Variants of an antibody Fv against the bacterial protein AUC31_04210

The starting design was an antibody Fv that sat across the helices and neighbouring loops of its target, the bacterial UPF0349 protein AUC31_04210. Every structure and binding outcome described here was computed, and none was measured.

Target sequence: MNPIIEFCMSNLANGSEESFAKLEQDPNLDVLEYGCLSYCSQCAESLFALVNGEIVEADTPEELTKKIYEFIEENPLF

Starting design: VH: EVTLKESGPALVKPTQTLTLTCTFSGFSLSTVFVGIGWIRQPPGKALEWLANIDSSDYKYYNPSLKNRLTISKDTSKNQVVLTMTNMDPVDTATYYCARIRSFSFDVWGQGTMVTVSS VL: DIQMTQSPSSLSASVGDRVTITCLASEDIWFLLAWYQQKPGKAPKLLIYAADDLQSGVPSRFSGSGSGTDYTLTISSLQPEDFATYYCQQSYDYPWTFGGGTKVEIK

Predicted starting complex, target first:
Amino acid sequence: MNPIIEFCMSNLANGSEESFAKLEQDPNLDVLEYGCLSYCSQCAESLFALVNGEIVEADTPEELTKKIYEFIEENPLF
Amino acid sequence: EVTLKESGPALVKPTQTLTLTCTFSGFSLSTVFVGIGWIRQPPGKALEWLANIDSSDYKYYNPSLKNRLTISKDTSKNQVVLTMTNMDPVDTATYYCARIRSFSFDVWGQGTMVTVSS
Amino acid sequence: DIQMTQSPSSLSASVGDRVTITCLASEDIWFLLAWYQQKPGKAPKLLIYAADDLQSGVPSRFSGSGSGTDYTLTISSLQPEDFATYYCQQSYDYPWTFGGGTKVEIK
């Protein structure tokens, strides 16, 4: 079962797009985008994504991607 | 304890096909984000990546060798097999298999020296 | 293909010295860089993954740093068992590529 990574369209526009593009290349991830994830305060102050429903945030797209992979390794689905 | 061991012929003639088997224990290739890679090292030279296979059976090949390499796995036997066609003396090297975790080769086999000569 | 340029290609150092090895990528590899140690006749051993994460069982005198295209392995106080060849490797994009190696020798 693939981890699910969810991005907000507004946050993509604020700078998380490079993380989205990199993660999309990984066939072992289900990477999705939505118009709103109800995290407007995070969207204004940091880059973020949801990893299996849990928020992960960072200041740069590179740091966000690193934290997403670290979260997956620390929280295996099985 | 995680271990990997390479097996195959030590001597191969030019044009022959090399078949190498990586037998591993202490982990399963059914775990997501786990894989096996093959790396070679000619005597006295740097490491060169050959191929990866992951738990979902995605396969990745060095494009300089793509038409010569085939990687496959048998999860029930804890084995990964690499074949390399049309061997040449320049392919003389030590061949390693290694486990992939966190986009890195975290555990290596001890390697097997393959010499290609007439 | 992403080219990894490692420097220096060799160095001589004494026990107790601080050693720094650099690795330059031809394009941004983000944090997807590993460092390996290899002794003659042995398989490589992973030291650092994800640029700065220490592999389990590796002494804390080893550290990694860097981002973007510039990465560094540091040995804070060189020990006799640290004389080896060190390789960096990027896993940002296929083909995965290694640096040319840095040989650390006894002065």

Residues are numbered sequentially along each chain. The heavy chain covered the loops: its F33 lay against target P3, N28, L29 and I72, its Y58 met target P27, and its D54 and S56 hydrogen-bonded to target N28. Heavy-chain R101 and S102 engaged target E73, while heavy-chain F103 rested on target Y69.

The light chain faced the helices. Its W30 lay across target E18, S19, K22, P61, E62 and T65, and its F31 touched target T65 and K66. Light-chain A50 and D52 made polar contacts with target K66, and light-chain Y92 met target K22. Each step below mutated the baseline, meaning the best design so far, and was compared with it.

Step 1. Heavy-chain R101I with light-chain W30Y was predicted to bind far worse. The arginine had formed a salt bridge with target E73, which isoleucine cannot make, and the tryptophan had spanned two helical stretches. The variant could not be placed reliably, and the effects of the two mutations could not be separated.

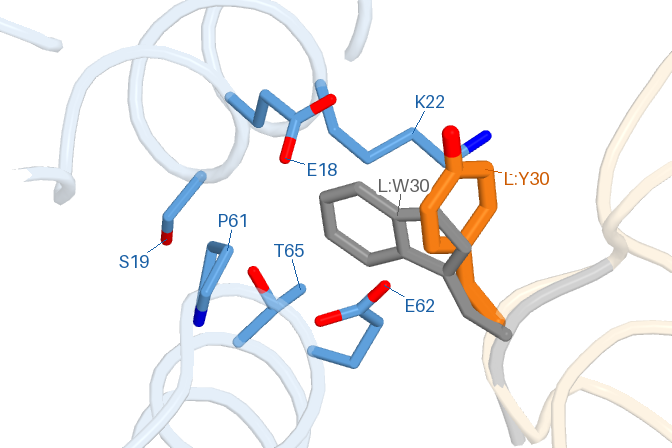
Light-chain W30Y is laid onto the earlier pose, with the old side chain gray, the new one orange, and target E18, S19, K22, P61, E62 and T65 blue. Throughout, dashed lines are the polar contacts of just the one model drawn; the text goes by what most predictions agree on, which may be fewer bonds.

Step 2. Light-chain W30Q, in CDR-L1, ranked far lower, and no dependable pose emerged. Glutamine retains a hydrogen-bond donor but has no ring, which suggested that the broad face of tryptophan mattered against the target's helices.

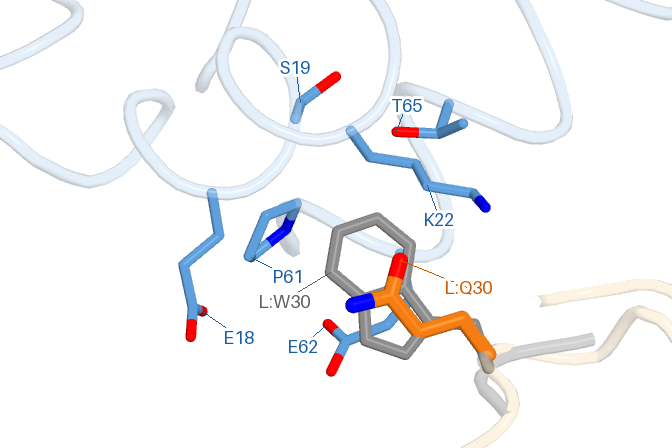
Light-chain W30Q is overlaid on the earlier pose beside target E18, K22, E62 and T65.

Step 3. Heavy-chain F33L, in CDR-H1, was predicted to bind better and became the baseline. Leucine kept target I72, gave up P3, N28 and L29, and reached Y69. Elsewhere, heavy-chain V32 met target P3, and light-chain D53 gained a salt bridge to target K66. The smaller hydrophobic side chain may have let the whole Fv settle differently.

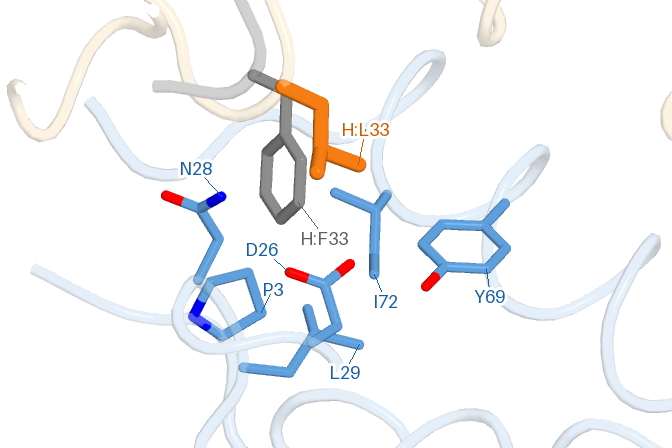
Heavy-chain F33L is shown among target P3, N28, L29, Y69 and I72.

Step 4. With light-chain W30M, computed binding went down sharply. In the baseline, tryptophan touched target E18, K22, P61, E62 and T65, whereas methionine retained only E18 and E62. A flexible hydrophobic chain was apparently a poor substitute for a rigid, flat ring system.

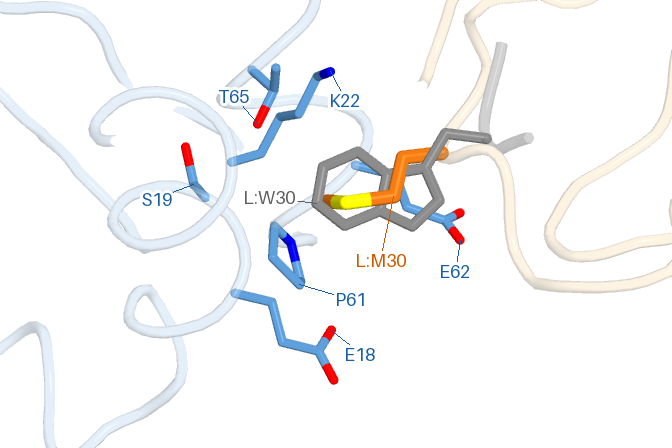
Light-chain W30M appears with target E18, K22, P61, E62 and T65.

Step 5. Light-chain W30Y and D53W together ranked far lower. Besides shrinking the ring at position 30, the pair replaced an aspartate that had paired with target K66 while lying near the like charge of target E70. The modelled complex was too uncertain to show what either new residue did.

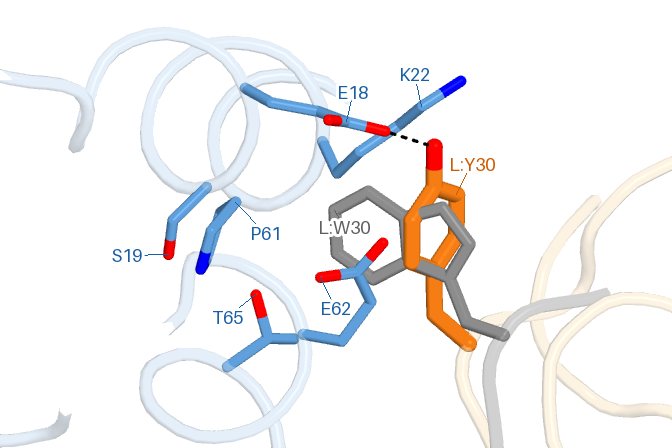
Light-chain W30Y is drawn beside target E18, K22, E62 and T65.

Step 6. Light-chain F31P was predicted to be strongly deleterious. Phenylalanine had rested against target E62, T65 and K66, and the variant had no trustworthy placement. Proline removes the aromatic surface and restricts the backbone, so it may also have disturbed the loop carrying light-chain W30.

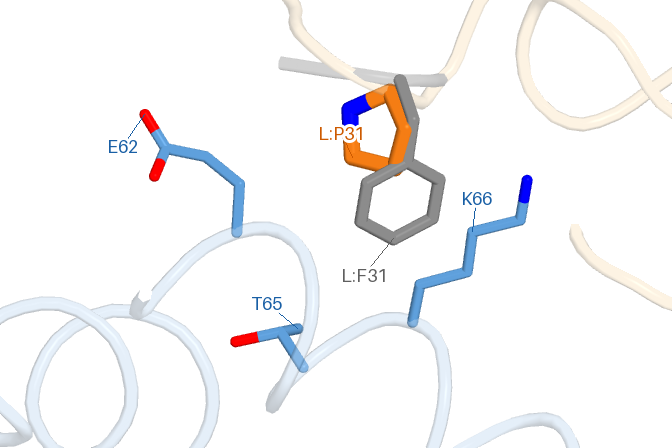
Light-chain F31P is superimposed on the earlier pose near target E62, T65 and K66.

Step 7. Light-chain W30L was predicted to bind far worse, with its position on the target left unresolved. Leucine is hydrophobic, but it probably could not cover the span from target E18 and K22 across to E62 and T65.

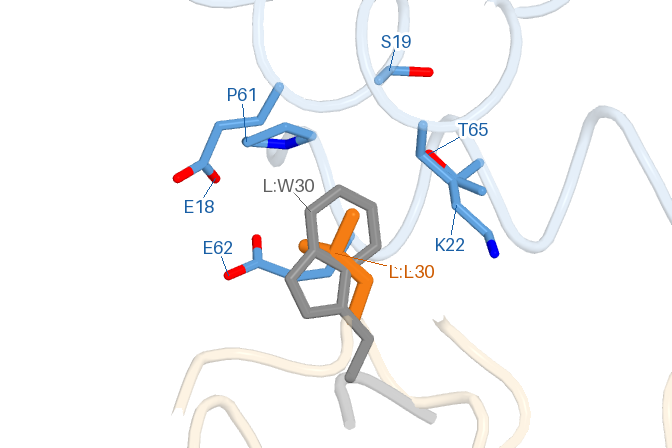
Light-chain W30L is shown with target E18, K22, E62 and T65.

Step 8. Light-chain W30I sent computed binding steeply down and gave no reliable pose. Isoleucine branches closer to the backbone than leucine, and that different shape seemed no better at replacing the tryptophan's contacts.

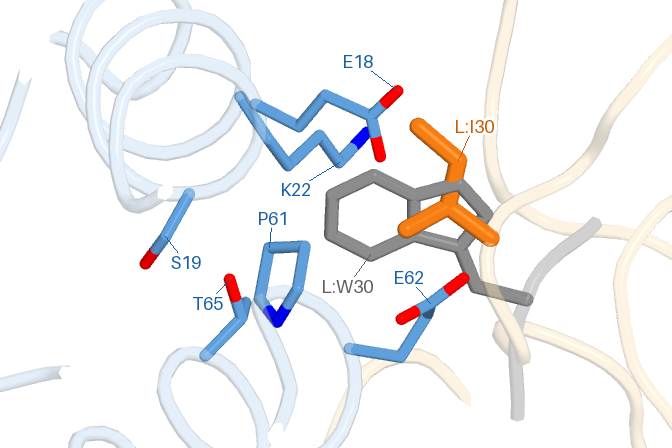
Light-chain W30I appears beside target E18, K22, E62 and T65.

Step 9. Heavy-chain Y58N with light-chain A50S ranked higher, and both were carried forward. The tyrosine had lain against target P27 and N28; asparagine kept P27, while heavy-chain L33 picked up N28. Serine preserved the backbone hydrogen bond that alanine had made to target K66. These modest rearrangements did not clearly explain the gain, and neither mutation was tried alone.

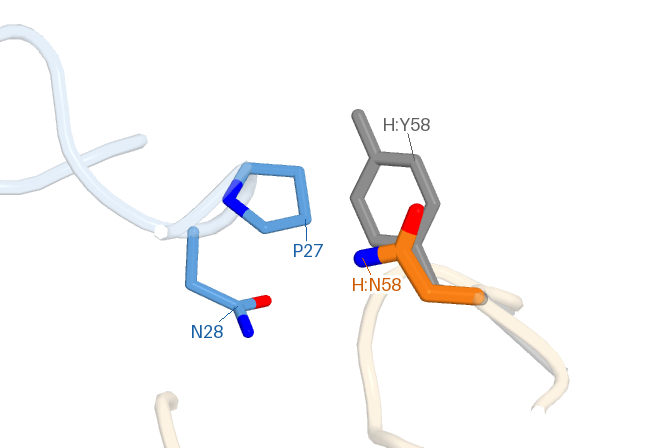
Heavy-chain Y58N is drawn with target P27 and N28.

Step 10. Heavy-chain V32Y with light-chain W30S was predicted to be strongly deleterious. Tyrosine may have crowded target P3, where valine had sat, and serine removed the large ring from the helices. Without a credible pose, both explanations remained conjecture.

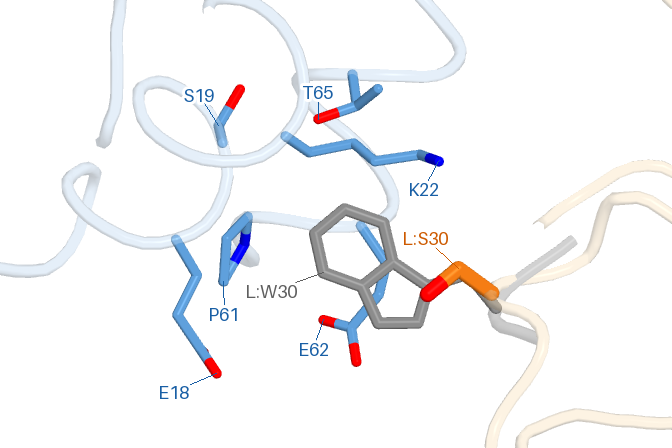
Light-chain W30S is laid onto the earlier pose among target E18, K22, E62 and T65.

Step 11. Heavy-chain F103K with light-chain S50Q ranked far lower. Lysine put a charge where a CDR-H3 ring had met target Y69, and glutamine added bulk where the CDR-L2 serine had made a backbone hydrogen bond to target K66. Either could have been costly, but the model was too uncertain to tell.

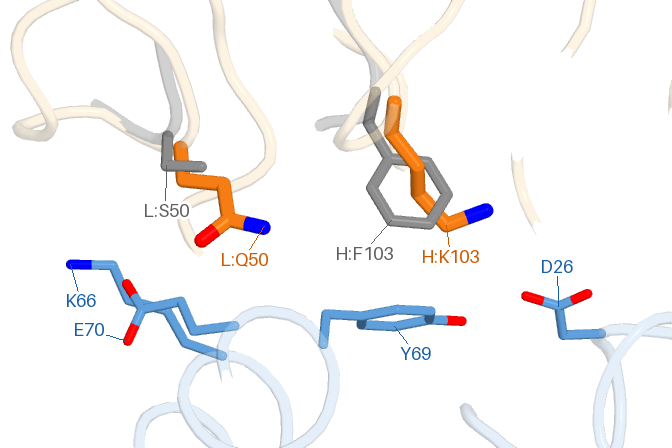
Heavy-chain F103K and light-chain S50Q appear with target D26, K66, Y69 and E70.

Step 12. With heavy-chain S56N and light-chain L32F, computed binding went up sharply, and this variant became the baseline. Asparagine kept the serine's hydrogen bond to target N28 and added one to target N2, plausibly because its amide reaches farther. Leucine had only grazed target K22, whereas phenylalanine lay against it, and a lysine's long hydrocarbon stem suits an aromatic partner. The gain belonged to the pair, since neither mutation was isolated.

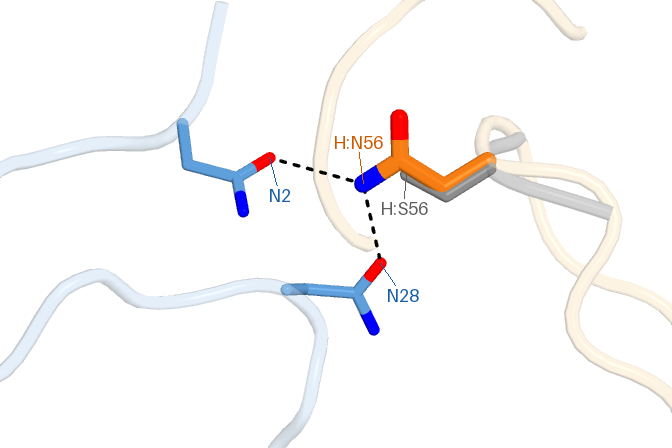
Heavy-chain S56N is shown beside target N2 and N28.

Step 13. Light-chain W30L and F31W together were predicted to bind far worse. Leucine held only target E62, losing E18, K22 and T65. The new tryptophan kept target T65 and K66 and also contacted E62, hydrogen-bonding to its backbone, while light-chain F32 reached target Y69. A tryptophan one position along apparently could not make up for the one removed.

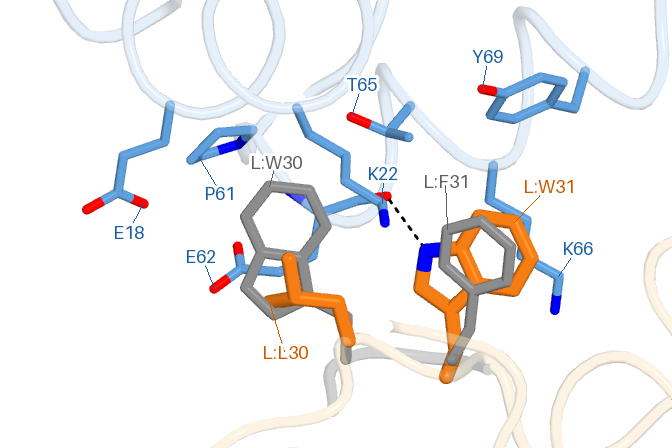
Light-chain W30L and F31W are drawn among target E18, K22, E62, T65, K66 and Y69.

Step 14. Light-chain D52I with D53N was predicted to be neutral, and the baseline stayed. Both salt bridges to target K66 disappeared, as did the backbone hydrogen bond between that lysine and light-chain S50. Removing the negative charge near target E70 may have offset those losses. Alternatively, the bridges may have contributed little, as is common on a water-exposed surface.

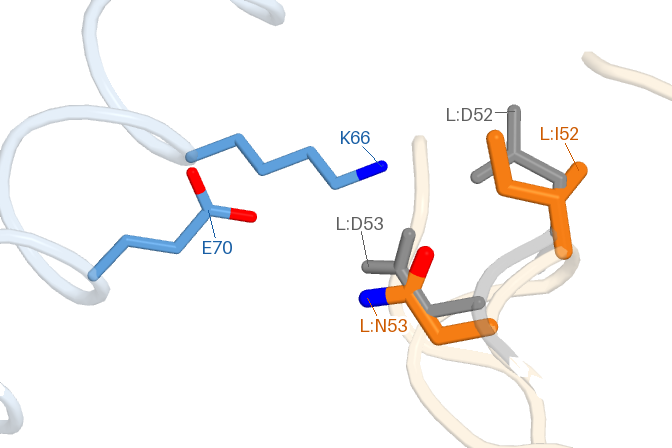
Light-chain D52I and D53N appear with target K66 and E70.

Step 15. Light-chain W30S on its own ranked lower. Serine touched only target E62. Light-chain F31 left target T65 and picked up E62 and E63, while light-chain F32 took over target T65. Lost coverage probably accounted for the drop, although the contacts did not explain why serine cost less than bigger replacements had on earlier baselines.

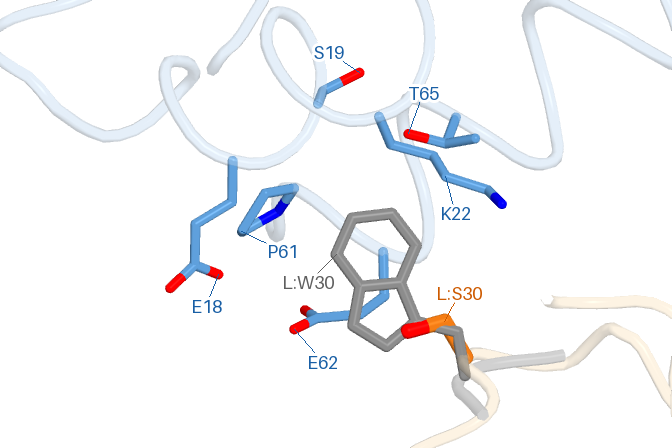
Light-chain W30S is shown near target E18, K22, E62 and T65.

Step 16. Light-chain W30Y on its own was predicted to bind far worse. Tyrosine likewise retained only target E62. Light-chain F31 traded target T65 for E62, and light-chain F32 gained target T65 and Y69. Aromatic character alone therefore seemed insufficient, pointing to the particular shape of tryptophan's fused rings.

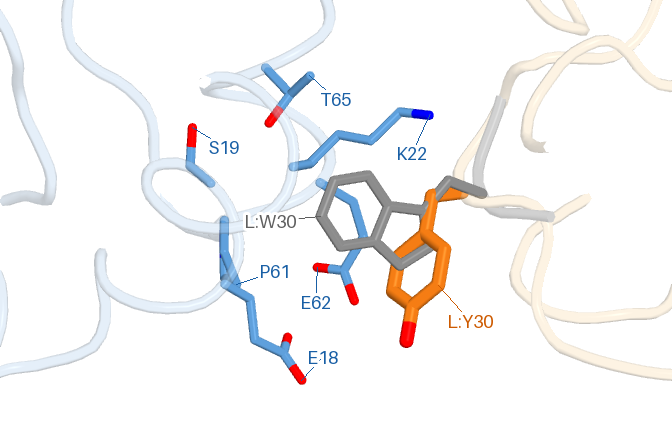
Light-chain W30Y appears among target E18, K22, E62 and T65.

Step 17. Light-chain F31D with F32Y brought computed binding down. Aspartate lost the phenylalanine's hold on target T65 and K66 and found no consistent partner, while tyrosine stayed against target K22. Light-chain S50 lost its backbone hydrogen bond to target K66, although light-chain W30 gained target S19 and P61. The contacts suggested a cost at position 31, but the mutations were not separated.

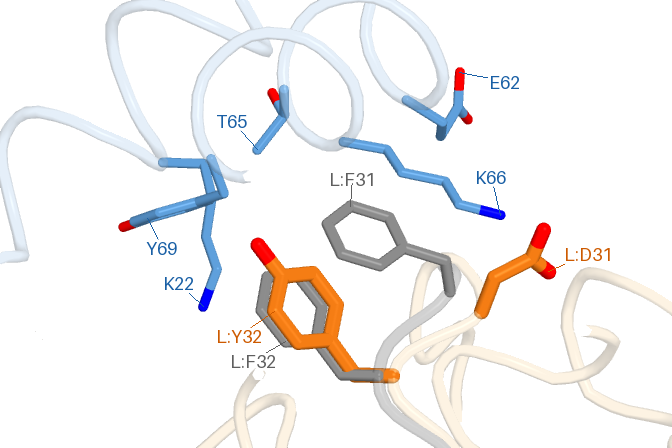
Light-chain F31D and F32Y are drawn with target K22, E62, T65, K66 and Y69.

The best design overall was the baseline set at step 12. It carried heavy-chain F33L, S56N and Y58N with light-chain L32F and A50S. It was predicted to bind far better than the start, with a confidently modelled interface.

Final design: VH: EVTLKESGPALVKPTQTLTLTCTFSGFSLSTVLVGIGWIRQPPGKALEWLANIDSNDNKYYNPSLKNRLTISKDTSKNQVVLTMTNMDPVDTATYYCARIRSFSFDVWGQGTMVTVSS VL: DIQMTQSPSSLSASVGDRVTITCLASEDIWFFLAWYQQKPGKAPKLLIYSADDLQSGVPSRFSGSGSGTDYTLTISSLQPEDFATYYCQQSYDYPWTFGGGTKVEIK

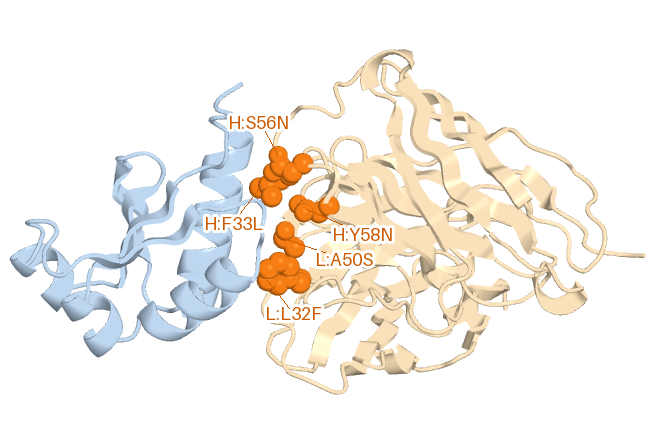
The whole final complex shows the target in pale blue, the binder in pale orange and the side chains that differ from the start as orange spheres.

So what did this target want from a binder? Most clearly, the predictions favored tryptophan at light-chain 30, spanning target E18, K22, E62 and T65. Beside it, they favored phenylalanine at light-chain 31 against target T65 and K66. At heavy-chain 33, near target Y69 and I72, they preferred leucine to phenylalanine.

Other preferences rested on paired mutations and were less certain. The best-ranked design placed asparagines at heavy-chain 56 and 58, which joined heavy-chain D54 in hydrogen-bonding to target N28. It also set aromatic rings at light-chain 32 against target K22 and at heavy-chain 103 against target Y69, with a small residue at light-chain 50. The acidic pair at light-chain 52 and 53 appeared dispensable, despite its salt bridges.

The predictions argued against proline at light-chain 31 and, more tentatively, against a charged residue there or at heavy-chain 103. Above all, they argued against replacing light-chain W30: every variant without it ranked lower, whether the substitute was polar, aliphatic or aromatic.